# Mutants of a minibinder against ZapB

The target was cell division protein ZapB from Acidobacteriota.

Target sequence: MVALNGLEKFSHLEDKIYRTIELAKTLRQEKDELERQLATVRGLGGDKQQLIAQIERLLAEREAVRTRVQAMLEAVAAADPELAEAIRG

Starting binder sequence: QSPDSAAVATTLTALEAVIATIVSILTSKLSDAEKAEKLKIERSAVEELVKQLRENADVKDEDVQTVLNFQEKLISKLALFIRKLEEAAA

Predicted complex (target, then binder):
């Protein structure tokens, strides 16, 4: 009885050690997968910021075009108001 | 810089030079007949710039349309103004 209980206790301890090692391997695999998923999400955030920057640049280009056309109209208006009014029309 | 952006920028730079020349003609002490002849040259320059912009860019682009609309109105009104100068010189 005593010797048999001691042998079962060592066998049970050995089994817990192996299960702990297997759990650590599983947690490491889960950590590695979560790290891959996090990298994907961060990459999508970068793509969104690049798209926003491109949109802002295109809007700035449009405003610059309108500003340059308006400046040309104003230069004509200073020289000949009748001509400038006709171009606006 | 996209091809449409480059075409618009090139056209605007050339137009700004043409506008400066038109303003110089309008504010000069030249006779009405001399102004009319010089303004015909500038009208033809704008007509060529319209042709080049249409050839080098998508006419449906909003920035291209903004510049084309200005150019076409300028051409039309210069033709009328040149005619008035010629009538005054006759």
């Amino acid at each position: 009885m005593v010797a048999l209980n001691g042998l079962e206790k060592f066998s049970h301890l050995e089994d817990k050690i192996y299960r702990t090692i297997e759990l650590a391997k599983t947690l490491r695999q889960e950590k590695d997968e979560l790290e891959r998923q996090l990298a994907t999400v961060r990459g999508l955030g970068g793509d969104k910021q690049q798209l926003i920057a491109q949109i802002e640049r295109l809007l700035a280009e449009r405003e610059a075009v309108r500003t340059r056309v308006q400046a040309m109209l104003e230069a004509v208006a200073a020289a000949d108001p009748e001509l400038a009014e006709a171009i606006r029309g | 810089q996209s091809p449409d952006s480059a075409a618009v920028a090139t056209t605007l730079t050339a137009l700004e030079a043409v506008i400066a020349t038109i303003v110089s003609i309008l504010t000069s002490k030249l006779s009405d007949a001399e102004k009319a002849e010089k303004l015909k040259i500038e009208r033809s320059a704008v007509e060529e710039l319209v042709k080049q912009l249409r050839e080098n860019a998508d006419v449906k682009d909003e920035d291209v349309q903004t510049v084309l609309n200005f150019q076409e109105k300028l051409i039309s009104k210069l033709a009328l103004f040149i005619r008035k100068l010629e009538e005054a010189a006759a």

None of these binders was made or assayed; all structures and outcomes are predictions.

## 1. p.Asp63Tyr

Asp63, in binder helix 3, lay against target Arg62 and Val65 and formed a salt bridge with that arginine. With tyrosine in its place, the mutant ranked worse than the starting design. No reliable binding pose emerged, so poor accommodation of the bulky ring is only a possible explanation.

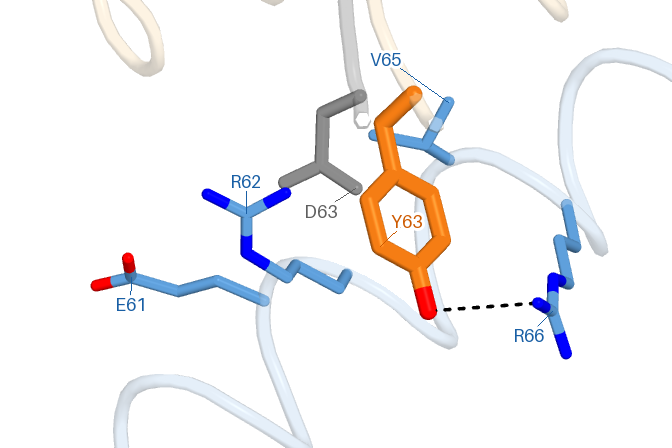
The p.Asp63Tyr site, with the old side chain gray, the new one orange, and target Glu61, Arg62, Val65 and Arg66 blue. Here and below, any dashes link polar atoms that lie close in one sampled model; the text counts only contacts that most of the models share.

## 2. p.Ile19Glu and p.Phe70Thr

Ile19, in binder helix 1, touched target Met72 and Val76, while Phe70, in helix 3, covered target Val69, Met72, Leu73 and Ile87. The calculation disfavored this double mutant. Its placement was uncertain, but polar side chains probably suited this hydrophobic stretch poorly.

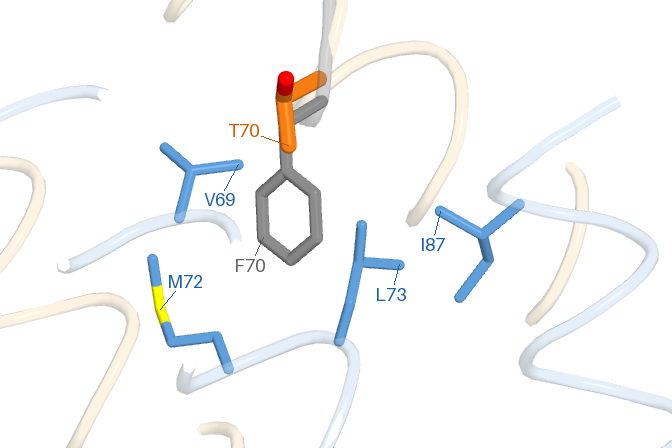
The p.Phe70Thr site, overlaid on the earlier pose, with target Val69, Met72, Leu73 and Ile87.

## 3. p.Glu16Trp and p.Asp63Phe

Glu16, in binder helix 1, paired with target Arg68 and touched Met72, and binder Asp63 paired with target Arg62. Exchanging both acids for aromatics ranked far worse. The complex could not be modelled confidently; losing the salt bridges and adding bulk may both have mattered.

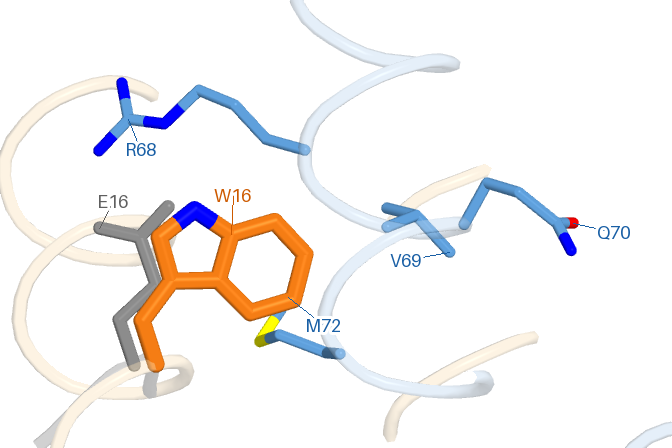
The p.Glu16Trp site, overlaid on the earlier pose, with target Arg68, Val69, Gln70 and Met72.

## 4. p.Ile19Val and p.Asp63Asn

This mutant shortened binder Ile19, beside target Met72 and Val76, and neutralized binder Asp63, beside target Arg62 and Val65. It ranked far higher and became the best design so far.

Val19 retained target Met72, Asn63 retained target Val65, and binder Val23 now reached target Val76. The Asp63 salt bridge was evidently dispensable here. A smaller residue at 19 may have let the helices settle together differently, but neither mutation was tried alone.

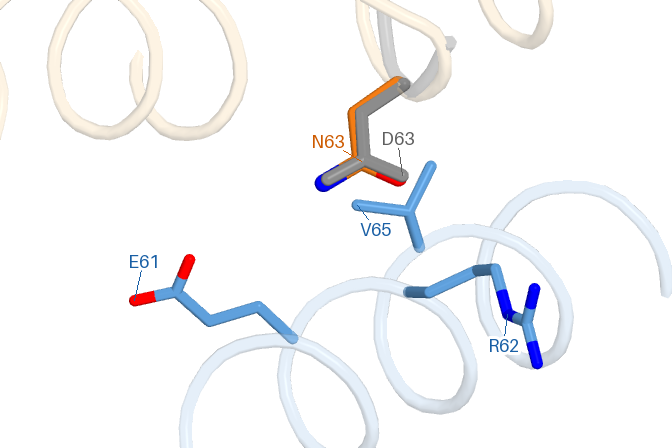
The p.Asp63Asn site with target Glu61, Arg62 and Val65.

## 5. p.Phe70Val

Valine replaced the binder ring that spanned target Val69, Met72, Leu73 and Ile87. The mutant ranked far below the best design so far and had no dependable pose. Since valine is also hydrophobic, the position probably needed the reach and broad surface of phenylalanine.

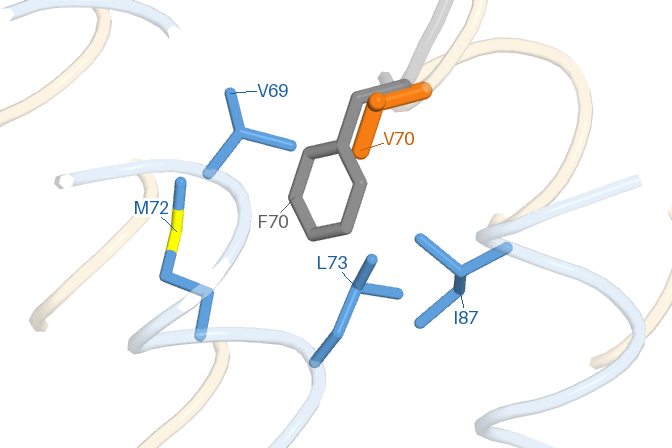
The p.Phe70Val site with target Val69, Met72, Leu73 and Ile87.

## 6. p.Thr27Tyr and p.Leu78Phe

Thr27, in binder helix 1, rested on target Ala79, whereas Leu78, in helix 3, only grazed target Leu83. With both enlarged, the modelled interface deteriorated sharply.

Tyr27 kept target Ala79 and hydrogen-bonded to the backbone of Ala78, but Phe78 found no consistent partner. Binder Val23 lost target Val76, and binder Lys77 lost target Ile87, suggesting that the added bulk disturbed nearby packing.

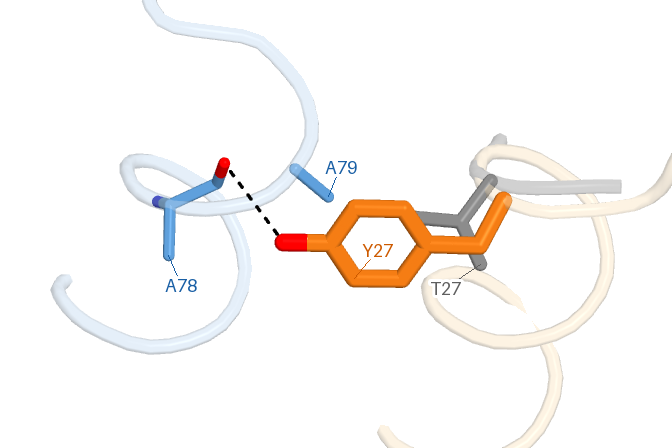
The p.Thr27Tyr site with target Ala78 and Ala79.

## 7. p.Ser5His, p.Lys73Met and p.Lys77Trp

Ser5, in binder helix 1, hydrogen-bonded to target Glu61. In helix 3, Lys73 and Lys77 touched target Ile87, with Lys77 also meeting target Ala86. The ranking hardly moved, and the mutations were not kept.

His5 lay against target Glu61 and Met73 against target Leu73. Trp77 covered target Val76, Asp80 and Leu83, hydrogen-bonding to the aspartate. Target Val76 switched from binder Val23 to Val19, while target Ala79 lost binder Val23 and Thr27. Gains and losses may have cancelled.

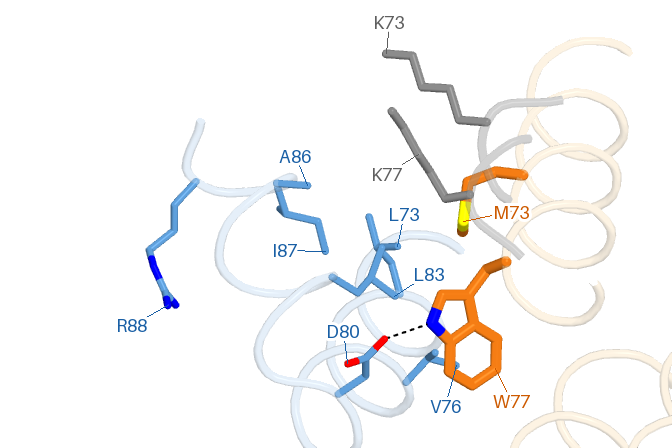
The p.Lys77Trp and p.Lys73Met sites with target Leu73, Val76, Asp80, Leu83, Ala86 and Ile87.

## 8. p.Leu15Phe

Leu15, in binder helix 1, sat against target Met72. Phenylalanine there was strongly disfavored by the calculation. The ring still touched Met72, so the contacts did not explain the result; its flat, rigid shape may have fitted less well.

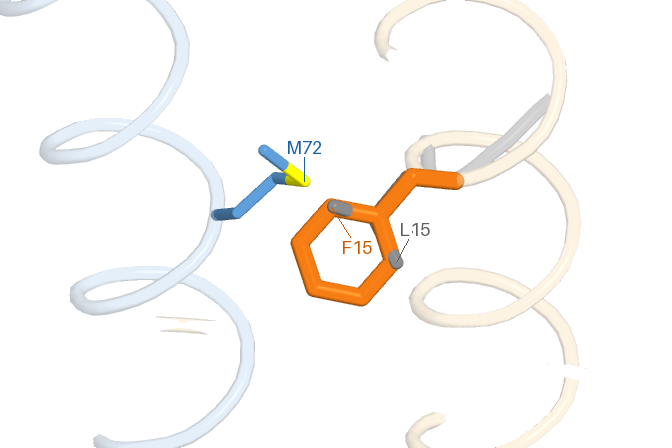
The p.Leu15Phe site with target Met72.

## 9. p.Glu62Trp and p.Asn63Trp

In binder helix 3, Glu62 formed salt bridges with target Arg62 and Arg66, and Asn63 touched target Val65. The double tryptophan mutant ranked much lower.

Both rings met target Arg62, and Trp63 also met target Val65, but the salt bridges disappeared and binder Thr66 lost Val65. Aromatic packing was probably a poor substitute for charge pairing, and crowding may have added to the cost.

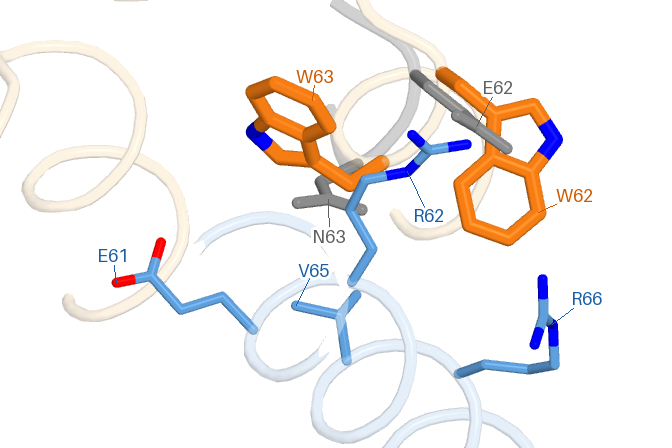
The p.Asn63Trp and p.Glu62Trp sites with target Glu61, Arg62, Val65 and Arg66.

## 10. p.Thr27Arg

Binder Thr27, resting on target Ala79, became arginine. This mutant ranked worse. Arg27 only brushed target Ala78 and Ala79, suggesting that a long, charged chain settled on these small nonpolar residues less readily than compact threonine.

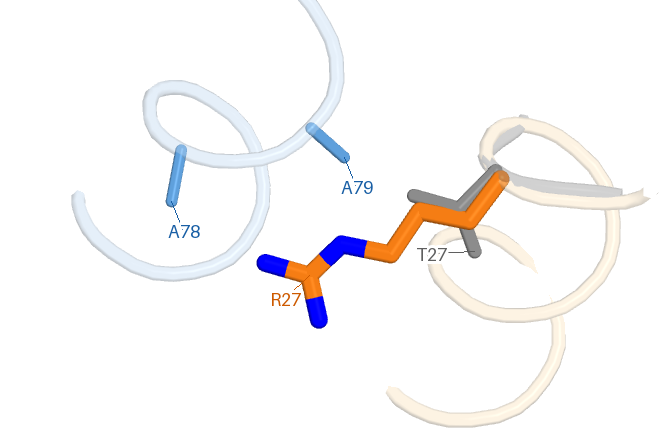
The p.Thr27Arg site with target Ala78 and Ala79.

## 11. p.Lys77Gly

This mutation removed the binder side chain lying across target Ala86 and Ile87. The calculation favored it, making this the best design so far.

Gly77 made only glancing contact with target Leu83 and Ala86. Binder Leu26 gained target Asp80, while binder Val23 lost target Val76. Glycine usually destabilizes helices, so the benefit may have come from taking a charged chain out of nonpolar surroundings.

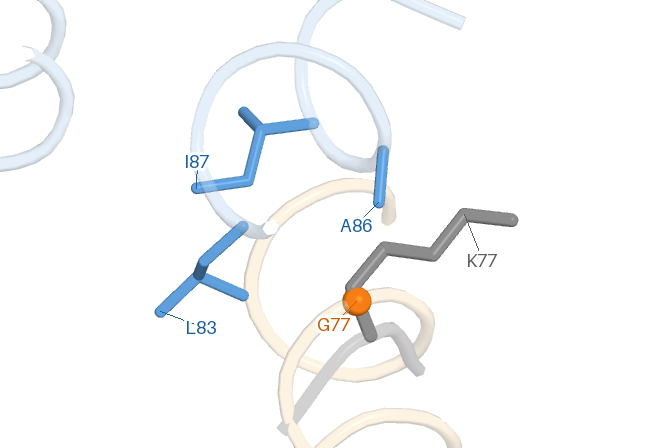
The p.Lys77Gly site with target Leu83, Ala86 and Ile87.

## 12. p.Val23Met

Val23, in binder helix 1, contacted target Ala75 and Ala79. With methionine, the modelled interface deteriorated. Met23 kept both partners, but binder Leu26 lost target Ala79 and Asp80, and binder Thr27 lost Ala79 too. The longer side chain probably propped this end of the helix away.

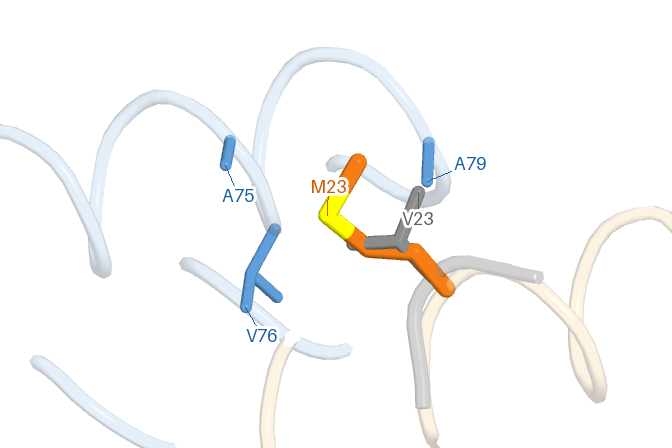
The p.Val23Met site with target Ala75, Val76 and Ala79.

## 13. p.Leu15Phe and p.Glu16Tyr

Binder Leu15 and Glu16 both touched target Met72, and Glu16 also paired with target Arg68. Making both aromatic ranked far worse, with no trustworthy pose. Because p.Leu15Phe had been strongly disfavored alone, the tyrosine's share remained unclear.

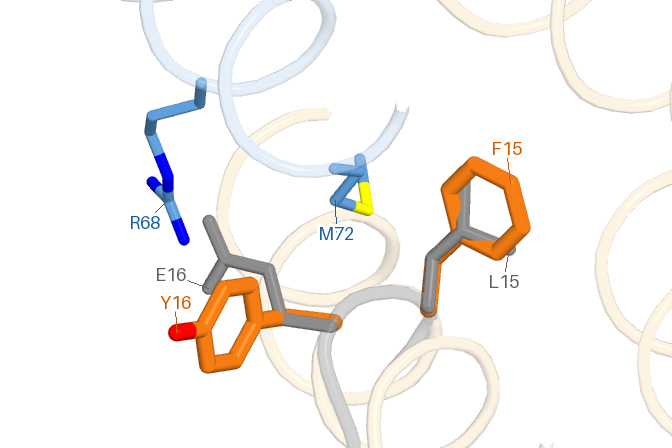
The p.Glu16Tyr and p.Leu15Phe sites, overlaid on the earlier pose, with target Arg68 and Met72.

## 14. p.Ala9Asn, p.Gly77Ala and p.Phe81Lys

Ala9, in binder helix 1, scarcely reached target Arg68. In helix 3, Gly77 skimmed target Leu83 and Ala86, and Phe81 lay on target Asp80 and Leu83. The triple mutant ranked higher and became the best design so far.

Asn9 hydrogen-bonded to target Arg68, Ala77 nestled against target Ala86 and Ile87, and Lys81 formed a salt bridge with target Asp80. Binder Leu26 lost Asp80, and binder Phe70 lost target Leu73. Alanine's helix preference and lysine's complementary charge were plausible contributors, though neither was isolated.

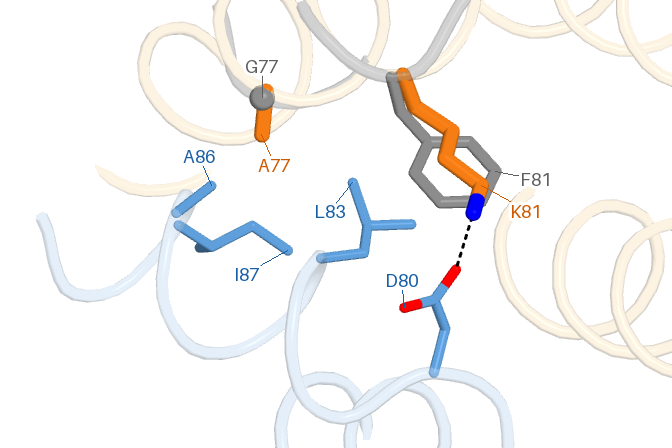
The p.Gly77Ala and p.Phe81Lys sites with target Asp80, Leu83, Ala86 and Ile87.

## 15. p.Asn9Ala, p.Glu42Gln and p.Ala90Ser

Binder Asn9 hydrogen-bonded to target Arg68, while Glu42 in binder helix 2 and Ala90 at its tail had no stable target contact. The mutant ranked about the same and was not kept.

Ala9 only grazed Arg68, and Gln42 and Ser90 found no lasting partner. The hydrogen bond therefore seemed to matter little, pointing to position 77, 81 or both for the preceding gain.

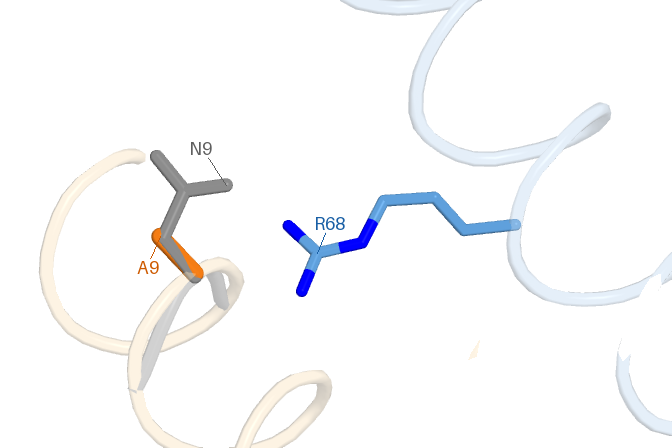
The p.Asn9Ala site with target Arg68.

## 16. p.Asn9Gln, p.Leu15Ile and p.Val19Phe

Binder Asn9 engaged target Arg68, and binder Leu15 and Val19 both touched target Met72. Changing all three ranked lower.

Gln9 and Ile15 preserved their contacts, and Phe19 spread across target Met72, Val76 and Ile87. Binder Val23 gained target Val76, and binder Phe70 regained target Leu73. However, Val23 lost target Ala75 and Ala79, and binder Leu26 also lost Ala79. The large ring may have shifted helix 1 off these alanines.

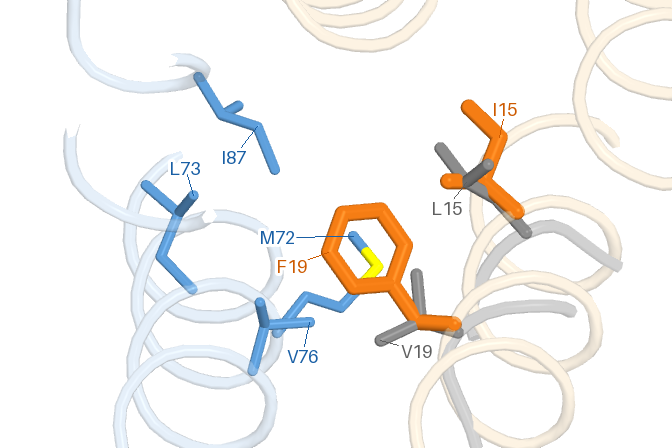
The p.Val19Phe and p.Leu15Ile sites with target Met72, Leu73, Val76 and Ile87.

## The final design and what the predictions favor

Mutant 14 was the best overall, ranking far above the start with a confidently predicted interface. Relative to the start, it carried p.Ala9Asn, p.Ile19Val, p.Asp63Asn, p.Lys77Ala and p.Phe81Lys.

Final binder sequence: QSPDSAAVNTTLTALEAVVATIVSILTSKLSDAEKAEKLKIERSAVEELVKQLRENADVKDENVQTVLNFQEKLISALALKIRKLEEAAA

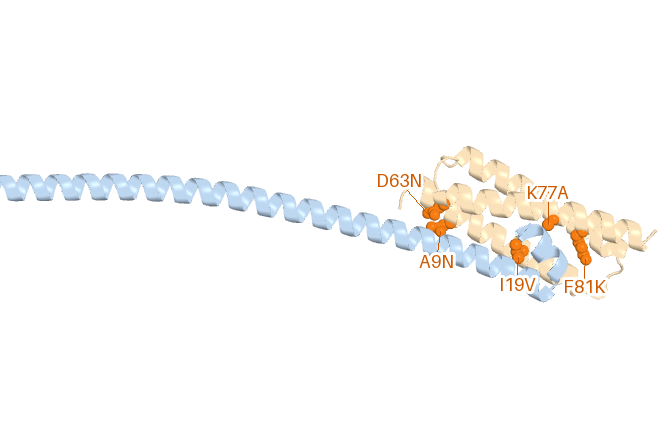
The final complex, with the target pale blue, the binder pale orange, and side chains that differ from the start as orange spheres.

The predictions favor a hydrophobic face built from binder helices 1 and 3. At its center, they prefer large Phe70 against target Val69, Met72 and Ile87, with aliphatic Leu15 and Val19 against target Met72. Compact Val23 and Thr27 suit the surface around target Ala79. At binder position 77, glycine was preferred to lysine, and alanine was favored in combination with other mutations.

Around this core, the favored design paired binder Glu16 with target Arg68, Glu62 with target Arg62 and Arg66, Lys81 with target Asp80, and Lys84 with target Glu82, although no pairing was probed alone. It also placed small, neutral Asn63 beside target Val65.

The calculations argue against shrinking binder Phe70, lengthening positions 23 or 27, or placing aromatics at 15 or 63. Aromatics at 16, 19, 62 and 78, and glutamate at 19, were tried only in combinations, all disfavored. Overall, the predictions favor side chains that fit without costing their neighbors contact with the target.